# Reading the interface between a minibinder and a DUF5606 protein

The surface at issue is a patch of strands and loops, edged by helices, on a DUF5606 domain-containing protein from a Saprospirales bacterium. It mixes hydrophobic side chains with polar and acidic ones.

The target sequence: MKKVNFEDLISVSGMPGLFKMVANRPNGLIVENPVDGKRKFCSLRKHQFTPLAGVSIYTMTDATPIPDILKILHQIDQREETTVSDKISTDDQRTIFEEAVPDYDPDRVSSGDIKKVIKWYCFLRETEIIDFDSLAEEEE

The starting design, a 66-residue minibinder: SRDALEYRVRAKFNTKDGPRYVTVNFLLYFGESRRSIIRRIARENGISDDVNFRRVALEFTLIAPQ

Here is the predicted structure of the unmutated complex.
Amino acid sequence: MKKVNFEDLISVSGMPGLFKMVANRPNGLIVENPVDGKRKFCSLRKHQFTPLAGVSIYTMTDATPIPDILKILHQIDQREETTVSDKISTDDQRTIFEEAVPDYDPDRVSSGDIKKVIKWYCFLRETEIIDFDSLAEEEE
Amino acid sequence: SRDALEYRVRAKFNTKDGPRYVTVNFLLYFGESRRSIIRRIARENGISDDVNFRRVALEFTLIAPQ
């Protein structure tokens, strides 16, 4: 079983899934598919790179970091009557997200943002490259 | 000297005197923890350690090299 550090994970615009940062190059980034270990060059001109460890979701008064949200989505997904999926309707995705982040700020968090977070969760669940229970809140 | 990417970071800190917004050019090291990122931004901008760093909002926009 191959685990990665959550802090190494990035989202690459225009590419499905999540990748591990490997190396900086003059015009791009070498990323690694965390499932099969294959490496790919991604141009800085074509892609945005989003480090998941730094992402937060705005709430009405502050923000909730992505690893906290992913852990809660995992807990919700373990219930027999609930399935967390990026293939369900936008309204159903919003309902699940509202359970995970009940005070999120709807003026700053779009349905696209919600879908993106759910897609990240689904990828991580399916690939098993992280341990959701160990997504610790290291910064108390 | 680890590999790094430069981002424009917009951060919102919730201080006791209200929200404080910071925009900085920030060199993000590969594998750097969220805690390290926030602490470095806060220190560079004179924001006190008594802010709840867990509740900081961060937005990253990559600064492309030439």
């Amino acid at each position: 079983m191959k685990k990665v550090n959550f802090e190494d994970l990035i989202s690459v615009s225009g590419m499905p899934g999540l990748f591990k940062m490997v190396a900086n190059r003059p015009n791009g980034l070498i990323v690694e598919n965390p499932v099969d270990g294959k490496r790919k060059f991604c141009s800085l001109r074509k892609h945005q790179f989003t480090p998941l460890a730094g992402v937060s979701i705005y709430t009405m008064t502050d923000a909730t970091p992505i690893p906290d949200i992913l852990k809660i989505l995992h807990q919700i997904d373990q219930r027999e009557e609930t399935t967390v999926s990026d293939k369900i309707s936008t309204d159903d995705q919003r309902t699940i997200f509202e359970e995970a982040v009940p005070d999120y700020d709807p003026d700053r968090v779009s349905s696209g943002d919600i879908k993106k977070v759910i897609k990240w969760y689904c990828f991580l669940r399916e690939t098993e490259i992280i341990d959701f229970d160990s997504l610790a809140e290291e910064e108390e | 000297s680890r590999d790094a990417l430069e981002y424009r970071v917009r951060a919102k800190f919730n201080t006791k005197d209200g929200p404080r917004y910071v925009t900085v050019n920030f060199l993000l090291y590969f594998g750097e923890s969220r805690r390290s990122i926030i602490r470095r931004i806060a220190r560079e901008n004179g924001i006190s350690d008594d802010v709840n760093f867990r509740r900081v909002a961060l937005e990253f926009t990559l600064i492309a090299p030439q």

Structures and binding outcomes alike come from computed models of the interface, not from measurements. Each mutant is made from the best design so far, the template, and compared with it. The first template is the starting design, which the modelling cannot place reliably on the target.

## F60V

Does F60V damage binding to the target? It does; predicted binding suffers. The swap trades an aromatic ring in the binder's third strand for a small, branched side chain. Neither version docks convincingly, so contacts cannot explain the difference.

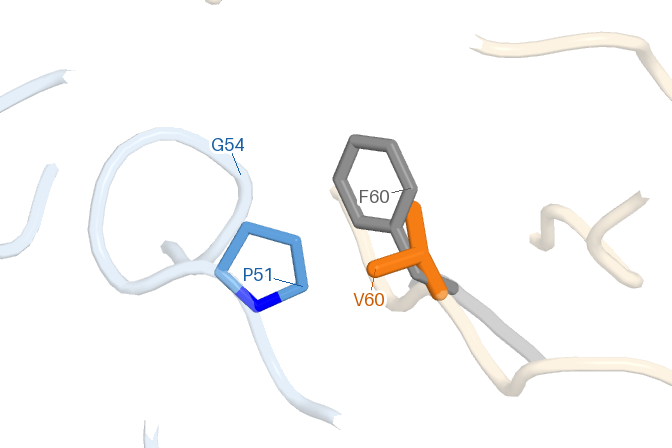
F60V beside the target's P51 and G54, with the old side chain gray, the new one orange and target residues blue. These views use one predicted model apiece and draw its polar contacts as dashes; some don't hold up in repeat predictions, and the text doesn't count them.

## A57L/L58K

Would A57L/L58K compromise the binder's hold? Yes, the predicted hold weakens. The pair adds bulk and a positive charge to the third strand, but placement remains uncertain and neither swap can be singled out.

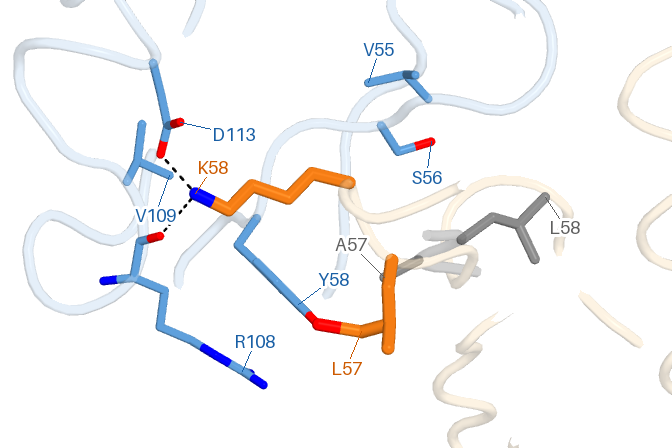
A57L/L58K near the target's V55, S56 and Y58, with the old binder laid onto the new pose.

## F30L/I38N

Is binding lost with F30L/I38N? Yes, modelled binding declines. A binder loop gives up an aromatic ring and the first helix trades a hydrophobic residue for a polar one. There are still no trustworthy contacts to interpret.

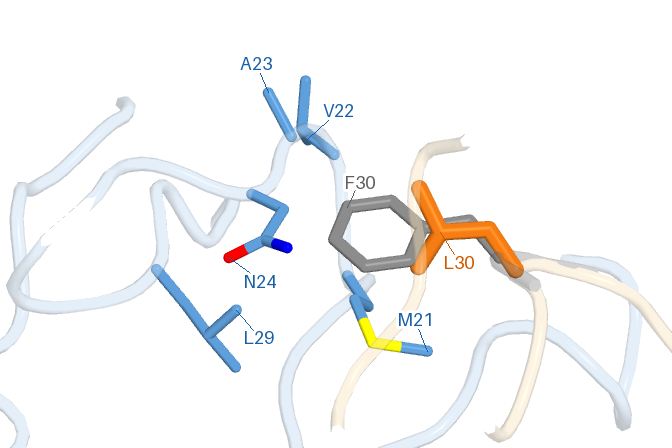
F30L with the target's M21 through N24 and L29.

## R10K/F60M

How does R10K/F60M bind compared with the template? More tightly, by prediction, and the binder now settles into a definite position. Its M60 rests against the target's P51 and G54, while K10, in the first strand, makes no consistent contact.

Flexible methionine may fit this spot better than a rigid ring or a short valine, although the swaps arrive together and share the credit. Both carry forward into the new template.

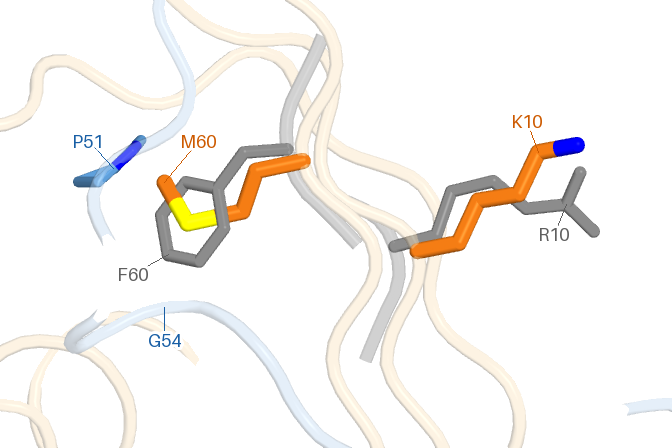
R10K/F60M, with the target's P51 and G54.

## N14E/R34Y

Is N14E/R34Y an upgrade? No, it is a large predicted downgrade. In the template, the binder's N14 hydrogen-bonds to the backbone of target T61. Its R34 reaches from the first helix to hydrogen-bond with target S56 and the V55 backbone, and leans on P65. The mutant has no dependable placement, plausibly because neither replacement can reproduce those bonds.

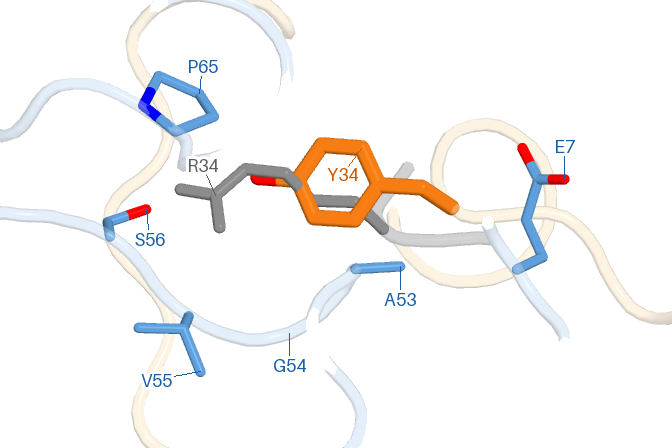
R34Y among the target's E7, A53 through S56 and P65.

## F30L/G31S

How would F30L/G31S change the interaction? It is expected to weaken it sharply, leaving the binding position unresolved. The binder's F30 ordinarily spreads across the target's M21, V22, A23, N24 and L29, while G31 grazes E7, D8 and M21. Leucine may cover that patch less well, or serine may strain a loop suited to glycine.

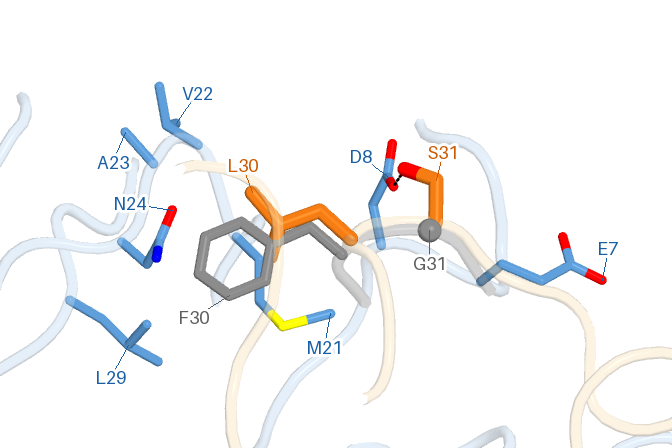
F30L/G31S facing the target's E7, D8, M21 through N24 and L29.

## A4S

Does A4S damage binding? It doesn't; predicted binding improves. This first-strand position hydrogen-bonds through its backbone to target N24 both before and after the swap, so the contacts do not explain the gain. S4 joins the template.

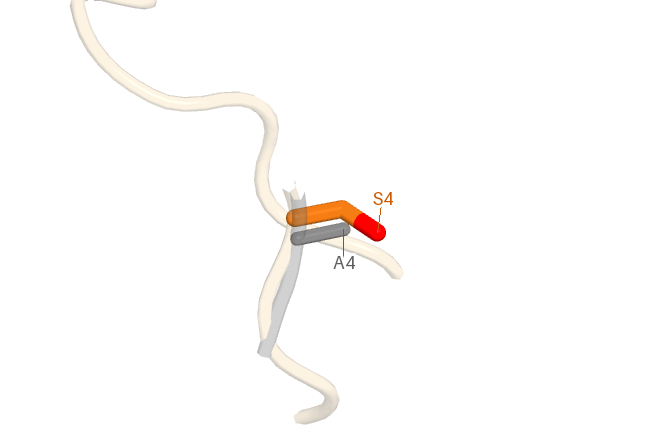
A4S, with no target residue close enough to be drawn.

## A57L/L62M

Would A57L/L62M compromise the hold? Yes, severely, in the prediction. The template's A57 sits against target Y58, and its L62 nestles against target L44 and F49 while making a backbone hydrogen bond to Q48. The mutant no longer docks reliably. A bulkier or longer side chain could crowd either site.

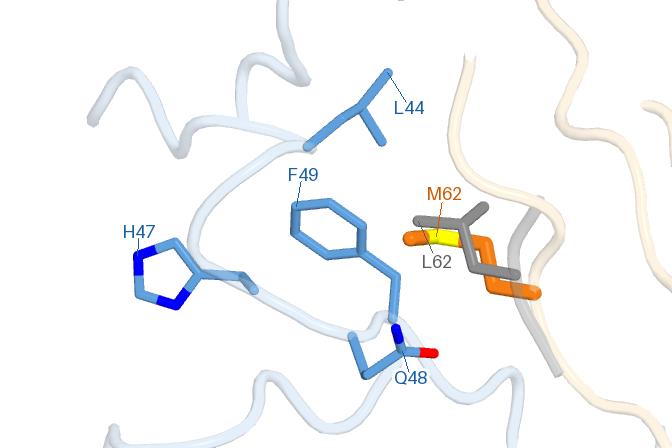
L62M with the target's L44, H47, Q48 and F49.

## R34F

Is binding lost with R34F? Yes, computed binding falls steeply, and the binder has no settled position. Its R34 had hydrogen-bonded to target S56 and the backbones of A53 and V55, while lying against A53 and P65.

This single swap isolates the arginine. Phenylalanine offers hydrophobic surface but no side-chain hydrogen-bond donors, suggesting that the site needs arginine's long reach and polar tip.

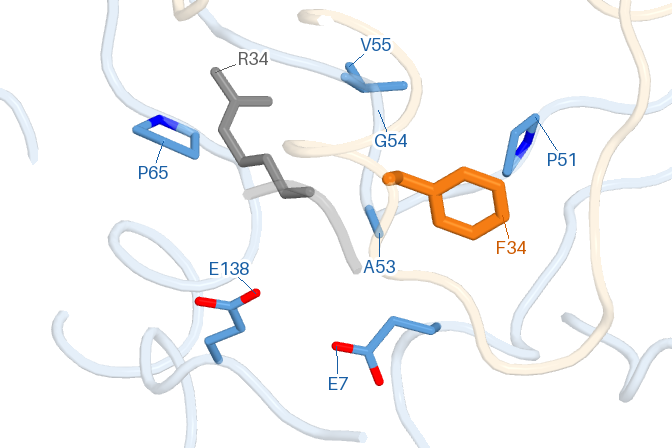
R34F near the target's P51, A53, G54, V55 and P65.

## L58V/Q66H

How does L58V/Q66H bind compared with the template? About equally well, by prediction. The binder's V58 keeps the backbone hydrogen bond to target S56 but gives up leucine's contact with G54. At the binder's tip, H66 loses the backbone bond that Q66 made to target R45.

Small adjustments may compensate: the binder's M60 now touches target V55, and R34 moves a hydrogen bond from the V55 backbone to that of G54. The template stays as it is.

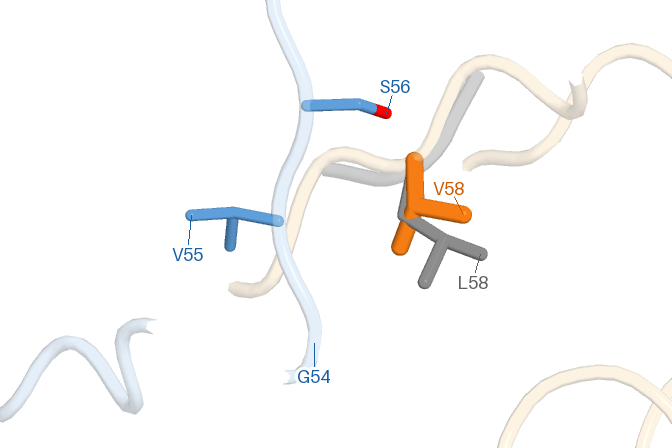
L58V alongside the target's G54, V55 and S56.

## L58N

Is L58N an upgrade? No, it is a major predicted downgrade, with no convincing docked arrangement. The binder's L58 lies against target G54 and bonds through its backbone to S56. Asparagine is similar in size but polar and less inclined to form strands. Since valine is tolerated alongside Q66H, hydrophobic character or strand shape probably matters more than the G54 contact itself.

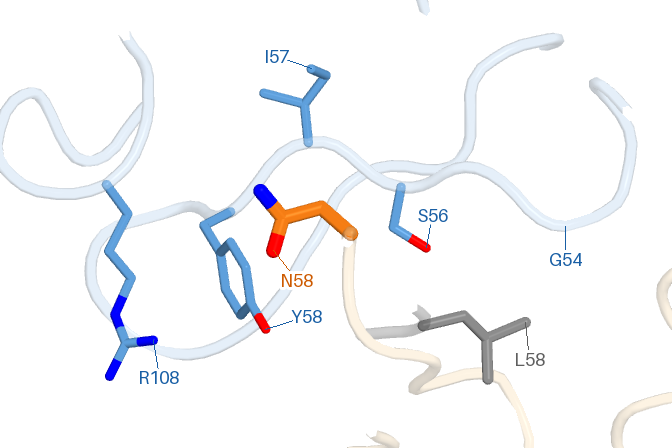
L58N near the target's G54, S56 and Y58, with the mutant laid onto the earlier design's pose.

## F30P/L58F

How would F30P/L58F change the interaction? It would weaken it greatly, the models suggest, and leave the placement uncertain. Proline removes the binder's ring from the target patch around M21 and L29 and constrains the loop. Phenylalanine at binder position 58 may also be too large beside target G54 and S56.

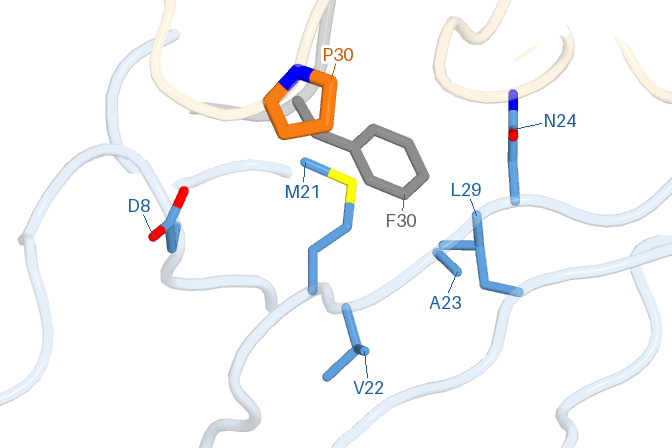
F30P with the target's D8, M21 through N24 and L29.

## F30I/L58Y

Does F30I/L58Y damage binding? It does; predicted binding suffers badly. The same two binder sites change, and again no reliable complex emerges. Isoleucine is hydrophobic but lacks phenylalanine's flat face, while tyrosine adds bulk near target G54. Either could be responsible.

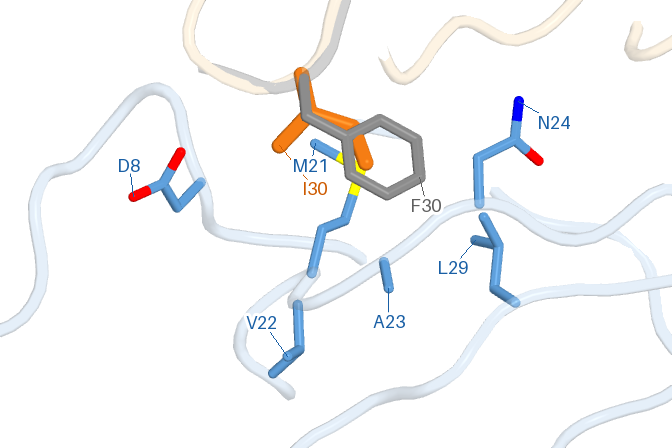
F30I with the target's D8, M21 through N24 and L29.

## F53W/L62T

Would F53W/L62T compromise the hold? Unlikely; the predicted hold tightens greatly. The binder's T62 keeps leucine's contacts with target L44 and F49 and its backbone bond to Q48, then adds a side-chain hydrogen bond to Q48. In a binder loop, W53 brushes target E140, where F53 had no consistent partner.

The binder's L5 also comes to rest on target L44 and F49, although D3 stops packing against N24. Compact threonine may make room for L5 while satisfying a polar neighbor, but its effect cannot be separated from tryptophan's. Both swaps enter the template.

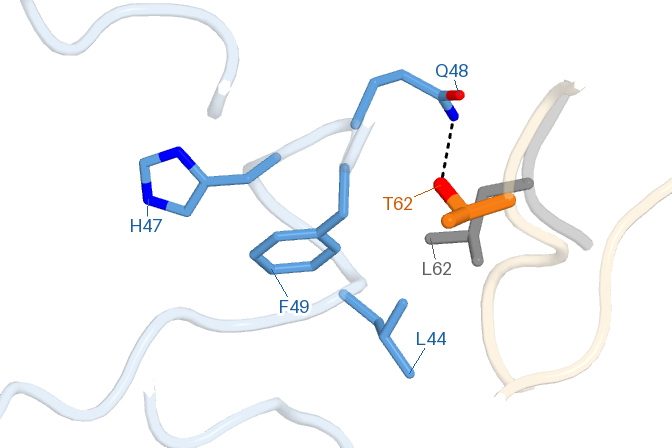
L62T with the target's L44, H47, Q48 and F49.

## R34F/R35K

Is binding lost with R34F/R35K? Yes, modelled binding drops heavily and the placement becomes unreliable. The binder's R35 had no regular target partner, whereas R34 tied into target A53, V55 and S56. R34F alone was already damaging in an earlier template, so it is the likelier cause.

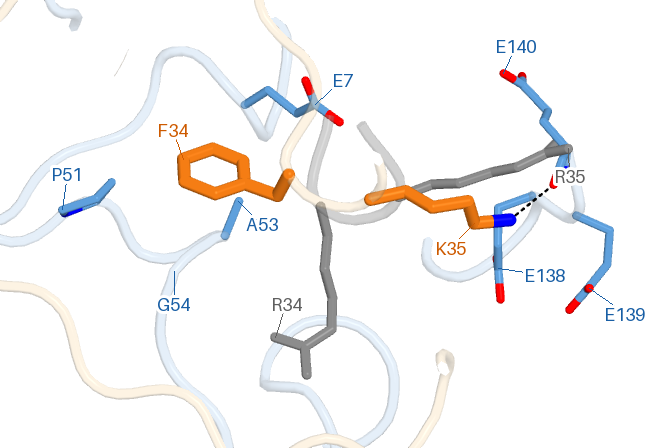
R34F/R35K near the target's A53, G54 and E138 through E140.

## E32M/R35K

How does E32M/R35K bind compared with the template? Far more weakly, by prediction. The binder's loop residue E32 skims target E7 and A53, while M32 skims only E7. K35 gains what R35 lacked, touching target E140 and hydrogen-bonding to its backbone.

Elsewhere, the binder's D3 loses its bond to the target's N24 backbone, and E59 stops packing against target Y58. A new contact at the target's tail may be a poor trade for these, though the contacts only partly explain so large a drop.

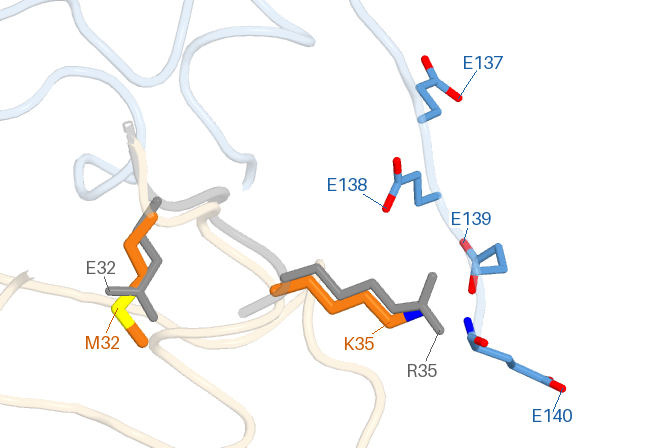
E32M/R35K with the target's E137 through E140.

## D3L/W53Y

Is D3L/W53Y an upgrade? No, it is a substantial predicted downgrade. The binder's L3 settles against target V22 and A23 but forfeits aspartate's hydrogen bond to the N24 backbone. Y53 lacks tryptophan's light touch on target E140.

The binder's F30 also loses contact with target N24, and R34 loses both its bond to and its packing against A53. These shifts suggest a disturbed fit, which either swap could cause.

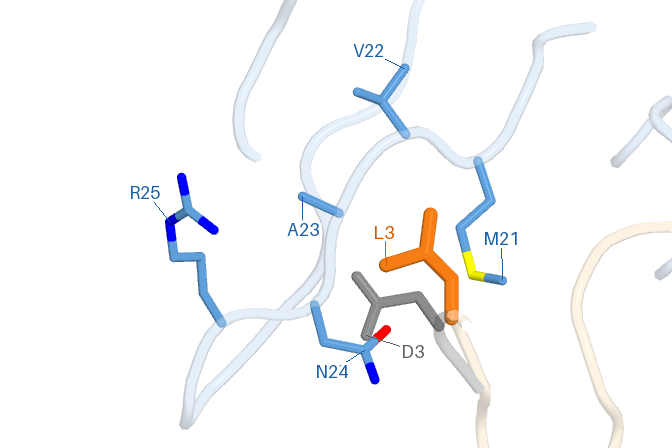
D3L with the target's M21 through R25.

## What this target wants

The best design is the template that emerges from F53W/L62T. It carries A4S/R10K/F53W/F60M/L62T, docks with confidence and is predicted to bind far better than the start.

Its sequence: SRDSLEYRVKAKFNTKDGPRYVTVNFLLYFGESRRSIIRRIARENGISDDVNWRRVALEMTTIAPQ

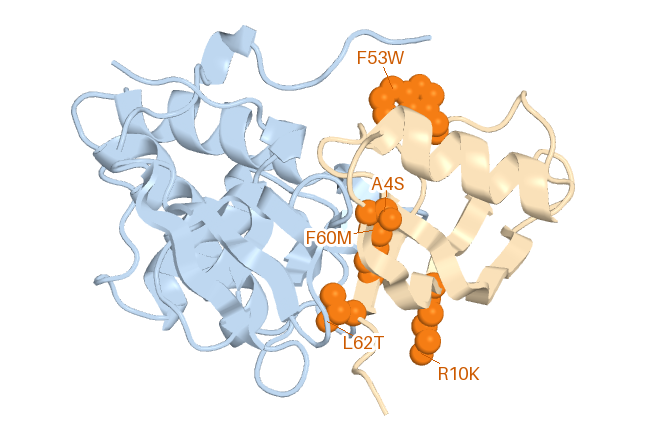
The whole final complex, with the target pale blue, the binder pale orange and side chains that differ from the start as orange spheres.

The predictions favor a third strand that follows the target closely, with backbone hydrogen bonds from binder V56 and L58 to target S56, and from binder T62 to target Q48. Modest side chains suit it: alanine at 57, leucine or perhaps valine at 58, methionine at 60 against target P51 and G54, and threonine at 62, small and able to hydrogen-bond. The binder's L5 shares the target's L44/F49 patch.

Away from that strand, the models favor arginine at binder position 34 for the target's A53 to S56 stretch. They also appear to favor aromatic F30 over the M21/L29 patch, although it is only ever changed alongside another residue. The binder's D3, S4 and N14 supply hydrogen bonds, and W53 belongs to the most successful pair of swaps. Its R39, R54 and R55 form modelled salt bridges with target E140, D68 and D62 respectively, but their importance is untested.

The clearest things to avoid are phenylalanine at binder position 34 and asparagine at 58. Paired swaps also caution against replacing F30, enlarging 57 or 58, and gaining peripheral contacts at the expense of established hydrogen bonds.